User: The target is a DUF1016 N-terminal domain-containing protein from Prevotella.

Target sequence: MDYKVQKNSQNNDMASLVNDVCNIIETGRKEAYVAAGKSVVITYWTIGCRIVKEEQQGKERAEYGAGVIKNLALKIIPRYGASYNKCNLDYYKRFYLLFPDIQIVNTCVHNLSCSHTFCFRPQCQA

Starting minibinder sequence: EEEKEKEKKKKIRELLKFFQGMIKSFYEDIEELVKEGGDDEKEIAEEFKEGIRFFLKEIIKIFLELLEKKLKKSKN

Modelled complex:
């Protein structure tokens, strides 16, 4: 009885260490994946922003604006792949037009880090 | 009212298409990075894609909620 109480106290100290280390590992993994997700959203937002800026500089003619995305896709698909097609570039542009304030976009992707969102492996069990 | 609901559905569809294109390009970029790699590198790439899947889903939810608020505000 008495040694069991002392043994349980020492087991609680080790269980606390294990829990803390597991939380540190899981927090680090979460932050890495959040950073990757944030970077991806910002990248395609920025592509949309740059396309809109180019179209505005050619504003004198609607034909120039209509050709920007087509010509861009032709130039970058050979380097980066078929997914950089005209349709996708147009959706990146529309995303920027829908959310033109970078501070709002940054806030949305930053709030992701506050979510209880995933576990890659079973929790560390004592 | 009917035309406003139709416009809302169009904006939601456009937002979802953005994420579809973004995710496709991102996964293709990862696959290209490990194209010349061995089985270990390809397994790591698959684990990485699976690991971020849940966060991409949460990002989509956040922007859908933001869109709903934006469209509701313009109604006033």
């Amino acid at each position: 009885m008495d040694y069991k109480v002392q043994k349980n106290s020492q087991n609680n100290d080790m269980a606390s260490l294990v829990n803390d280390v597991c939380n540190i590992i899981e927090t680090g993994r979460k932050e890495a994946y959040v950073a990757a997700g944030k970077s991806v959203v910002i990248t395609y937002w920025t592509i949309g922003c740059r396309i809109v800026k180019e179209e505005q500089q050619g504003k004198e003619r609607a034909e120039y604006g209509a050709g920007v995305i087509k010509n861009l896709a032709l130039k970058i698909i050979p380097r980066y792949g078929a997914s950089y097609n005209k349709c996708n570039l147009d959706y990146y542009k529309r995303f920027y037009l829908l959310f033109p304030d970078i501070q709002i976009v940054n806030t949305c992707v930053h709030n992701l880090s506050c979510s209880h969102t995933f576990c890659f492996r079973p929790q560390c069990q004592a | 009212e009917e035309e406003k609901e139709k416009e809302k559905k169009k904006k939601i569809r456009e937002l979802l298409k953005f994420f579809q294109g973004m995710i496709k390009s991102f996964y293709e970029d990862i696959e290209e990075l490990v194209k010349e790699g061995g089985d270990d590198e390809k397994e790591i790439a698959e684990e990485f894609k699976e690991g971020i899947r849940f966060f991409l889903k949460e990002i989509i939810k956040i922007f859908l909620e933001l869109l709903e608020k934006k469209l509701k505000k313009s109604k006033n």

Advisor: All structures and outcomes here are computed predictions, with no binding measurements behind them.

User: What do the binder replacements F18E and L67I do?

Advisor: They are predicted to weaken binding greatly. In the starting binder, Phe18 on the first helix nestles among target Tyr44, Tyr91, Tyr92 and Phe95, while Leu67 on the second meets target Leu98. The variant cannot be placed reliably, so its contacts are unknown. Burying a charge among aromatic rings is a plausible cost. The starting design remains the baseline.

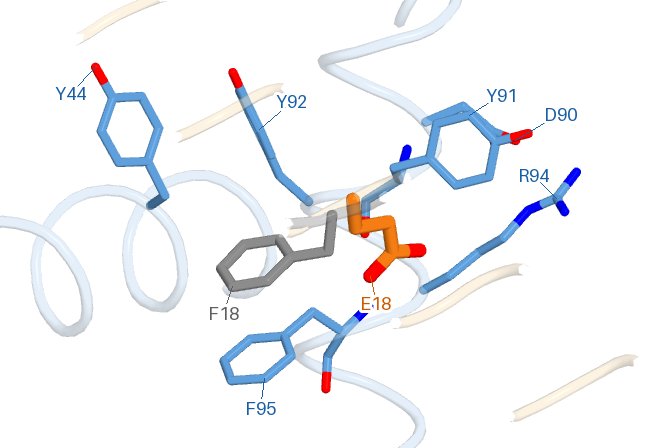
F18E laid onto the starting pose, with the old side chain gray, the new one orange and target residues, including Tyr44, Tyr91, Tyr92 and Phe95, blue. These views use one predicted model apiece and draw its polar contacts as dashes; some don't hold up in repeat predictions, and the text doesn't count them.

User: What about F18I with G51Y?

Advisor: The modelled interface improves, and this design becomes the baseline. The binder shifts, with Ile18 against target Tyr91, Arg94 and Phe95, and Leu15 moving onto target Leu98 and Phe99. On the second helix, where Gly51 made little contact, Tyr51 lies against target Tyr33 and Phe118 and hydrogen-bonds to the target's Val34 backbone. The ring probably fills unused space, though either replacement could drive the gain.

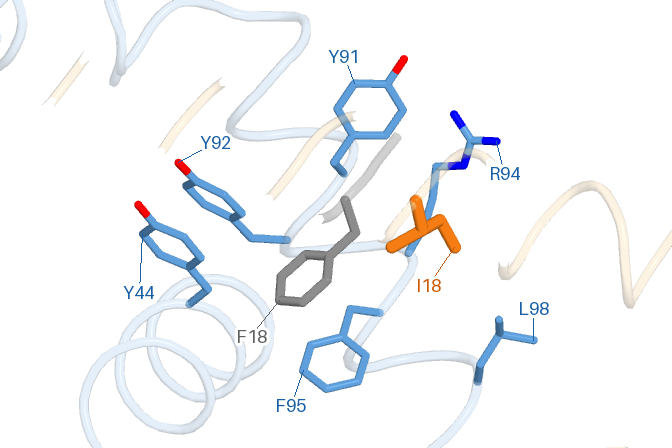
F18I beside target Tyr91, Arg94 and Phe95.

User: How do E14M and L67F fare on that baseline?

Advisor: Predicted affinity falls sharply. Binder Glu14 forms a salt bridge with target Arg94, whereas uncharged methionine only grazes it. Binder Leu67 brushes target Phe99, and phenylalanine finds no lasting contact. The missing charge pair may account for part of the loss.

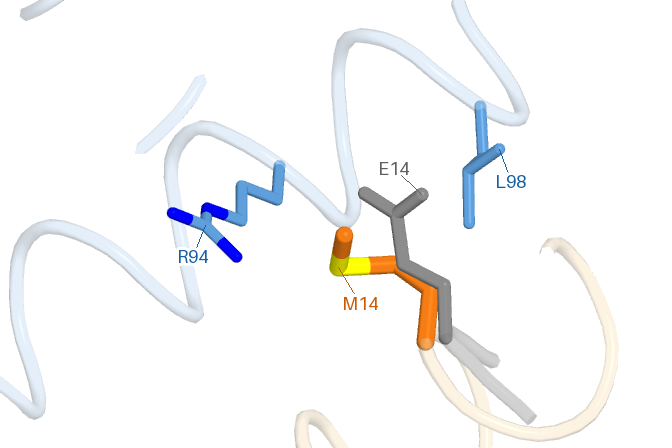
E14M beside target Arg94 and Leu98.

User: And E14V with E32L?

Advisor: This pair is predicted to be deleterious. Binder Val14 rests against target Arg94 but cannot form the salt bridge. Farther along the first helix, Glu32 meets target Gly81, while Leu32 only skims target Tyr80. Both sites may suit polar side chains better than hydrophobic ones.

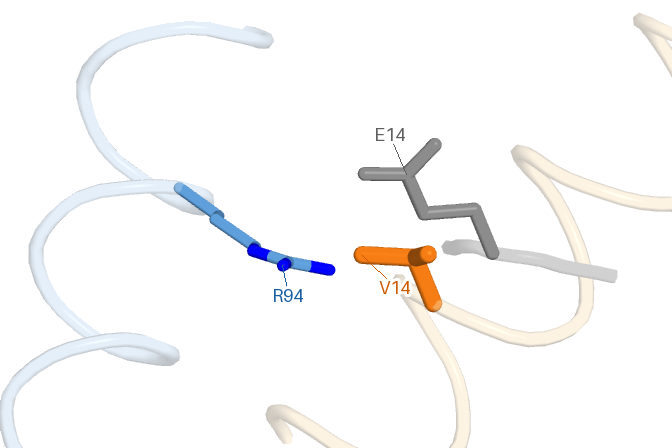
E14V beside target Arg94.

User: What happens with F26L and K70E?

Advisor: The modelled interface deteriorates markedly. Binder Phe26 spans target Val40 and Tyr44, but the smaller leucine keeps only Val40. Binder Lys70 hydrogen-bonds to the target's Leu98 backbone, whereas glutamate cannot donate that bond and merely brushes target Ile104. Either loss could matter.

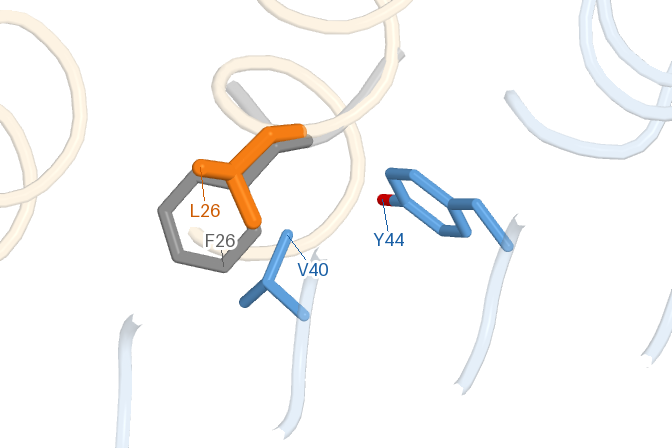
F26L beside target Val40 and Tyr44.

User: How about E32D and E58Y?

Advisor: They are predicted to weaken binding. Binder Tyr58 keeps the glutamate's contact with target Leu112 and adds target Phe118, but binder Asp32, being shorter, no longer holds on to target Gly81. The added aromatic contact apparently does not repay what the pair gives up.

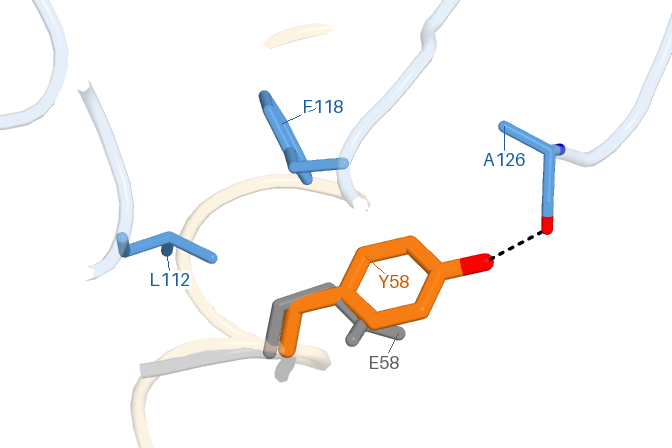
E58Y beside target Leu112 and Phe118.

User: What do D29R and I62N give?

Advisor: Predicted affinity falls. Binder Asp29 hydrogen-bonds to target Tyr84, while arginine hardly engages that loop. Binder Ile62 sits against target Cys108, Asn111 and Leu112; asparagine bonds to the backbone of the first two but loses Leu112. The new hydrogen bonds may not offset the cost of stripping water from a polar group.

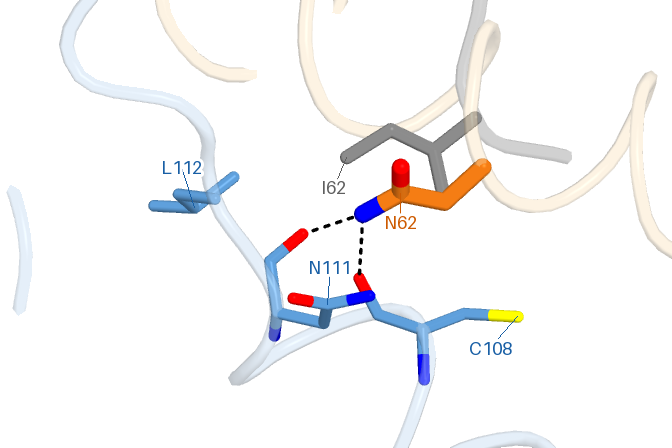
I62N beside target Cys108, Asn111 and Leu112.

User: And L15I with Y51I?

Advisor: This design is predicted to be strongly deleterious. Binder Ile15 keeps target Phe99 but loses Leu98. Binder Ile51 still meets target Tyr33 and trades target Phe118 for Phe120, yet lacks the tyrosine's hydrogen bond to the target backbone. Shape seems to matter here beyond hydrophobicity.

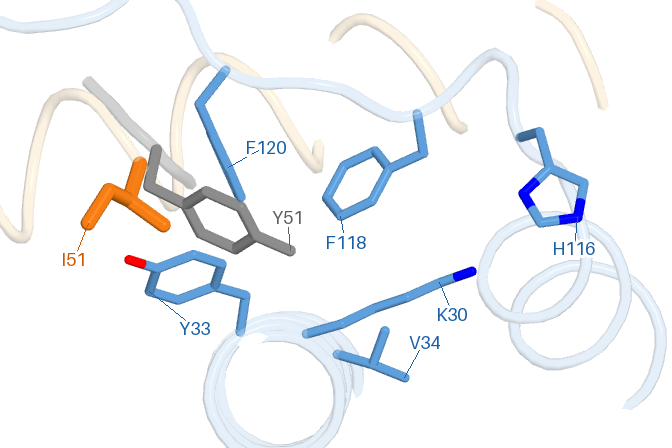
Y51I beside target Tyr33, Val34, Phe118 and Phe120.

User: What is the effect of Y51G and F63Y?

Advisor: A large fall in predicted affinity. Returning binder position 51 to glycine removes the ring and its hydrogen bond, leaving a faint touch on target Tyr33. Binder Tyr63 stays among target Phe95, Phe99 and Cys108 but loses Val105. Its hydroxyl may suit that nonpolar patch poorly, so glycine cannot be assigned all the blame.

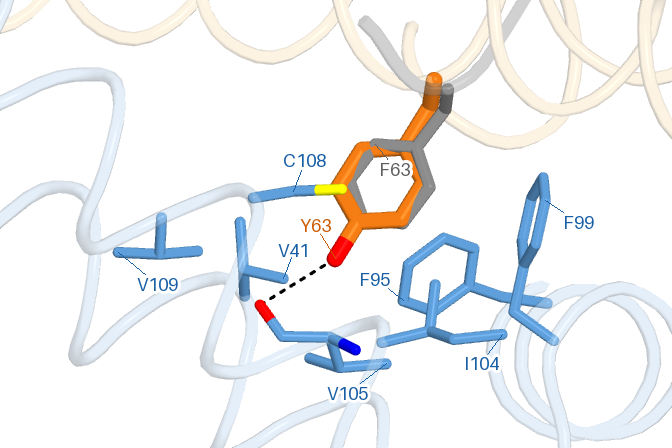
F63Y beside target Phe95, Phe99, Val105 and Cys108.

User: How does a design with E28S and D29M compare?

Advisor: The modelled interface deteriorates. Binder Glu28 lies against target Ser83 and hydrogen-bonds to target Asn88, while the shorter serine scarcely reaches Ser83. Binder Met29 gives up the aspartate's bond to target Tyr84 and finds no stable partner. This region appears to favor polar groups with the right reach.

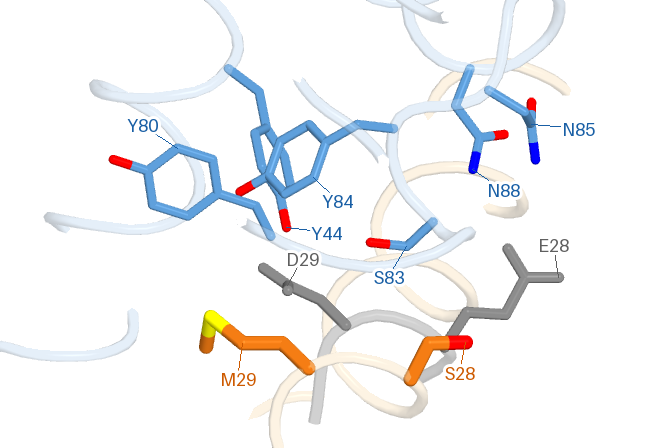
D29M and E28S beside target Ser83, Tyr84 and Asn88.

User: What about F19Q and I59K?

Advisor: Together they are predicted to weaken binding substantially. Binder Phe19 leans on target Phe95, a contact glutamine loses. Binder Ile59 meets target Val109 and Leu112; lysine keeps Val109 and bonds to the target's Cys108 backbone. Both replacements put polar groups at hydrophobic sites, which is probably costly.

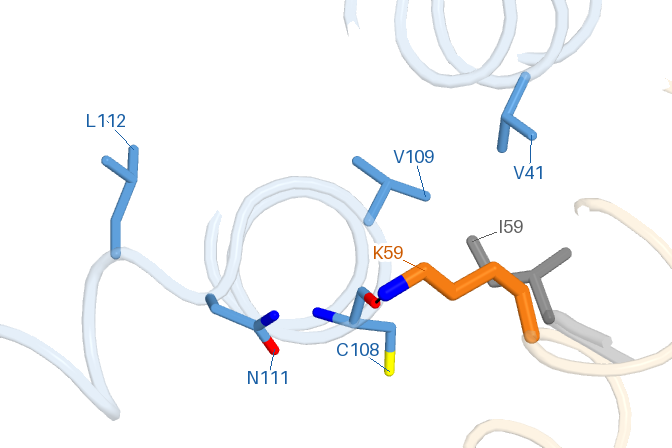
I59K beside target Cys108, Val109 and Leu112.

User: And K35E with F55S?

Advisor: Predicted affinity falls steeply. Binder position 35 is in a loop and has no persistent target contact with either side chain. Binder Phe55 covers target Gly37, Lys38 and Leu112, a surface that serine only skims. Losing the ring is the likelier cause, since a glycine in the target's helix leaves room for a bulky partner.

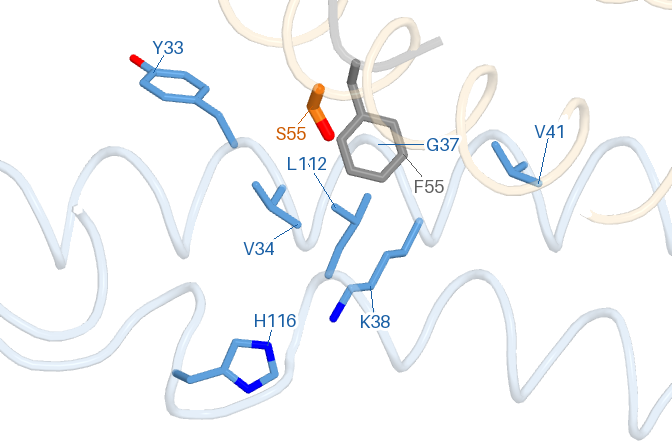
F55S beside target Gly37, Lys38 and Leu112.

User: What do F19Y and E28D do?

Advisor: They are predicted to be highly deleterious. Despite adding only a hydroxyl, binder Tyr19 loses the contact with target Phe95. Binder Asp28 keeps target Ser83 but loses the hydrogen bond to target Asn88, presumably because it is one carbon shorter than glutamate.

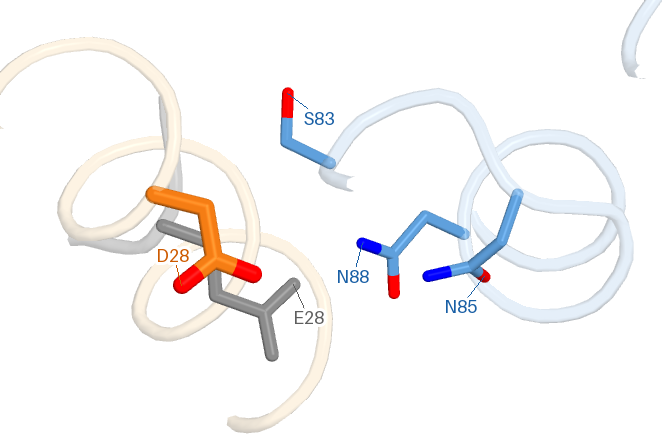
E28D beside target Ser83, Asn85 and Asn88.

User: What if F19Y comes with I52V?

Advisor: The modelled interface again deteriorates severely. Binder Tyr19 still fails to hold target Phe95, and Val52 only grazes target Ala36 and Val40, where isoleucine fits closely. Two similar outcomes cast suspicion on the tyrosine, although it never appears alone.

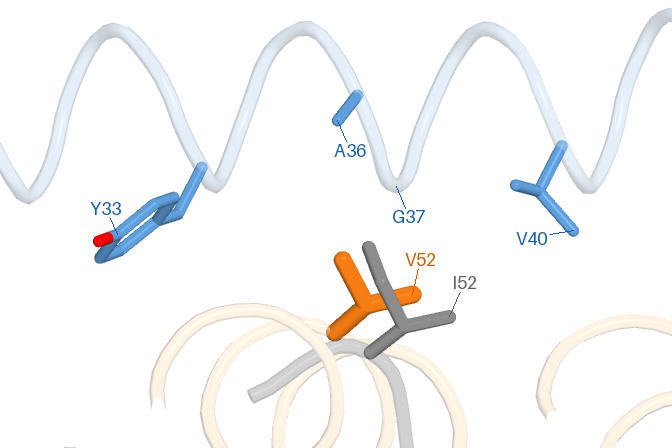
I52V beside target Ala36 and Val40.

User: How about S25A and L66F?

Advisor: Predicted affinity rises, and both replacements join the baseline. Binder Ala25 stays against target Asn88 and Tyr92 without the serine's hydrogen bonds to them. Binder Phe66 keeps the leucine's contact with target Ile104 but loses Phe99, while binder Leu67 and Lys11 settle onto target Phe99 and Leu98, respectively. The contacts do not clearly explain the gain; alanine's preference for helices may contribute.

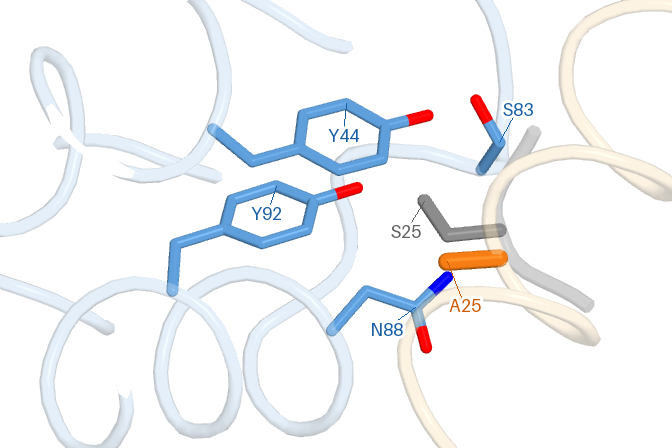
S25A beside target Asn88 and Tyr92.

User: And K10A with F54Y?

Advisor: The pair is predicted to be roughly neutral, so the baseline stands. Neither lysine nor alanine at binder position 10 engages the target consistently. Binder Tyr54 keeps the phenylalanine's contacts with target Phe118 and Cys119 and adds a hydrogen bond to the latter's backbone. Binder Glu47 meanwhile loses its bond to target Tyr33, perhaps cancelling any benefit.

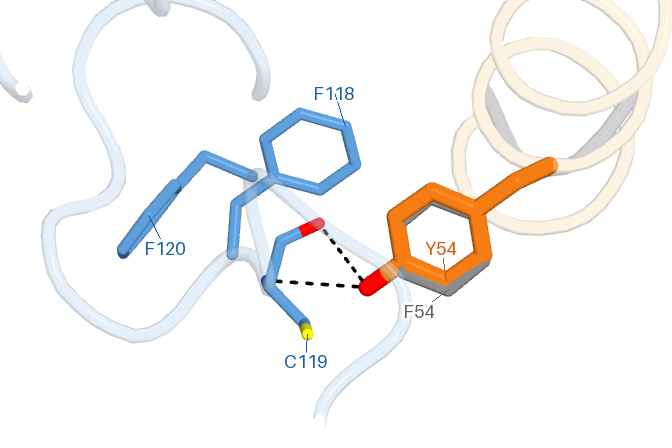
F54Y beside target Phe118, Cys119 and Phe120.

User: Which design is best overall?

Advisor: The one carrying F18I, S25A, G51Y and L66F, whose modelled interface is confidently predicted and much improved over the start.

Its sequence: EEEKEKEKKKKIRELLKIFQGMIKAFYEDIEELVKEGGDDEKEIAEEFKEYIRFFLKEIIKIFLEFLEKKLKKSKN

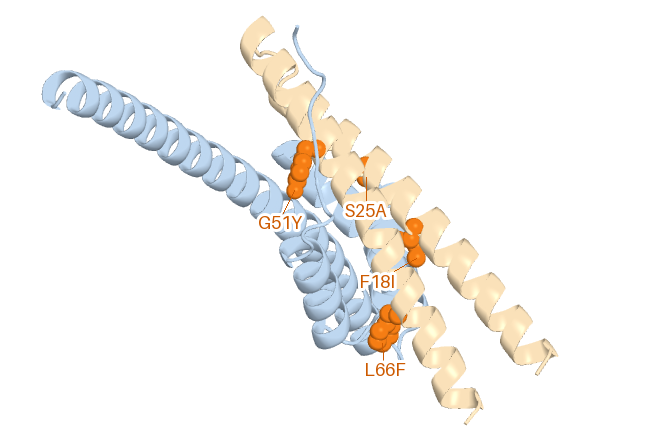
The whole final complex, with the target pale blue, the binder pale orange and the side chains from F18I, S25A, G51Y and L66F as orange spheres.

User: What does this target want from a binder?

Advisor: The predictions favor closely fitted hydrophobic side chains on both helices, though paired replacements make each position's role an inference. Binder Leu15, Ile18, Phe19 and Phe63 cover the patch around target Phe95, Leu98 and Phe99. Binder Phe26, Ile52 and Phe55 follow the target helix from Ala36 to Tyr44, while binder Ile59 and Ile62 meet target Cys108 and Leu112. The favored binder also has a tyrosine at 51 to pack and hydrogen-bond near target Tyr33, a small alanine at 25 and a phenylalanine at 66.

Around that core, the predictions favor keeping the binder's polar contacts: Glu14 with target Arg94, Glu28 with target Asn88, Asp29 with target Tyr84 and Glu32 with target Gly81. They disfavor shortening these side chains or making them hydrophobic, putting charged or polar groups in the core, adding hydroxyls to binder Phe19 or Phe63, and shrinking binder residues 26, 51, 52 or 55.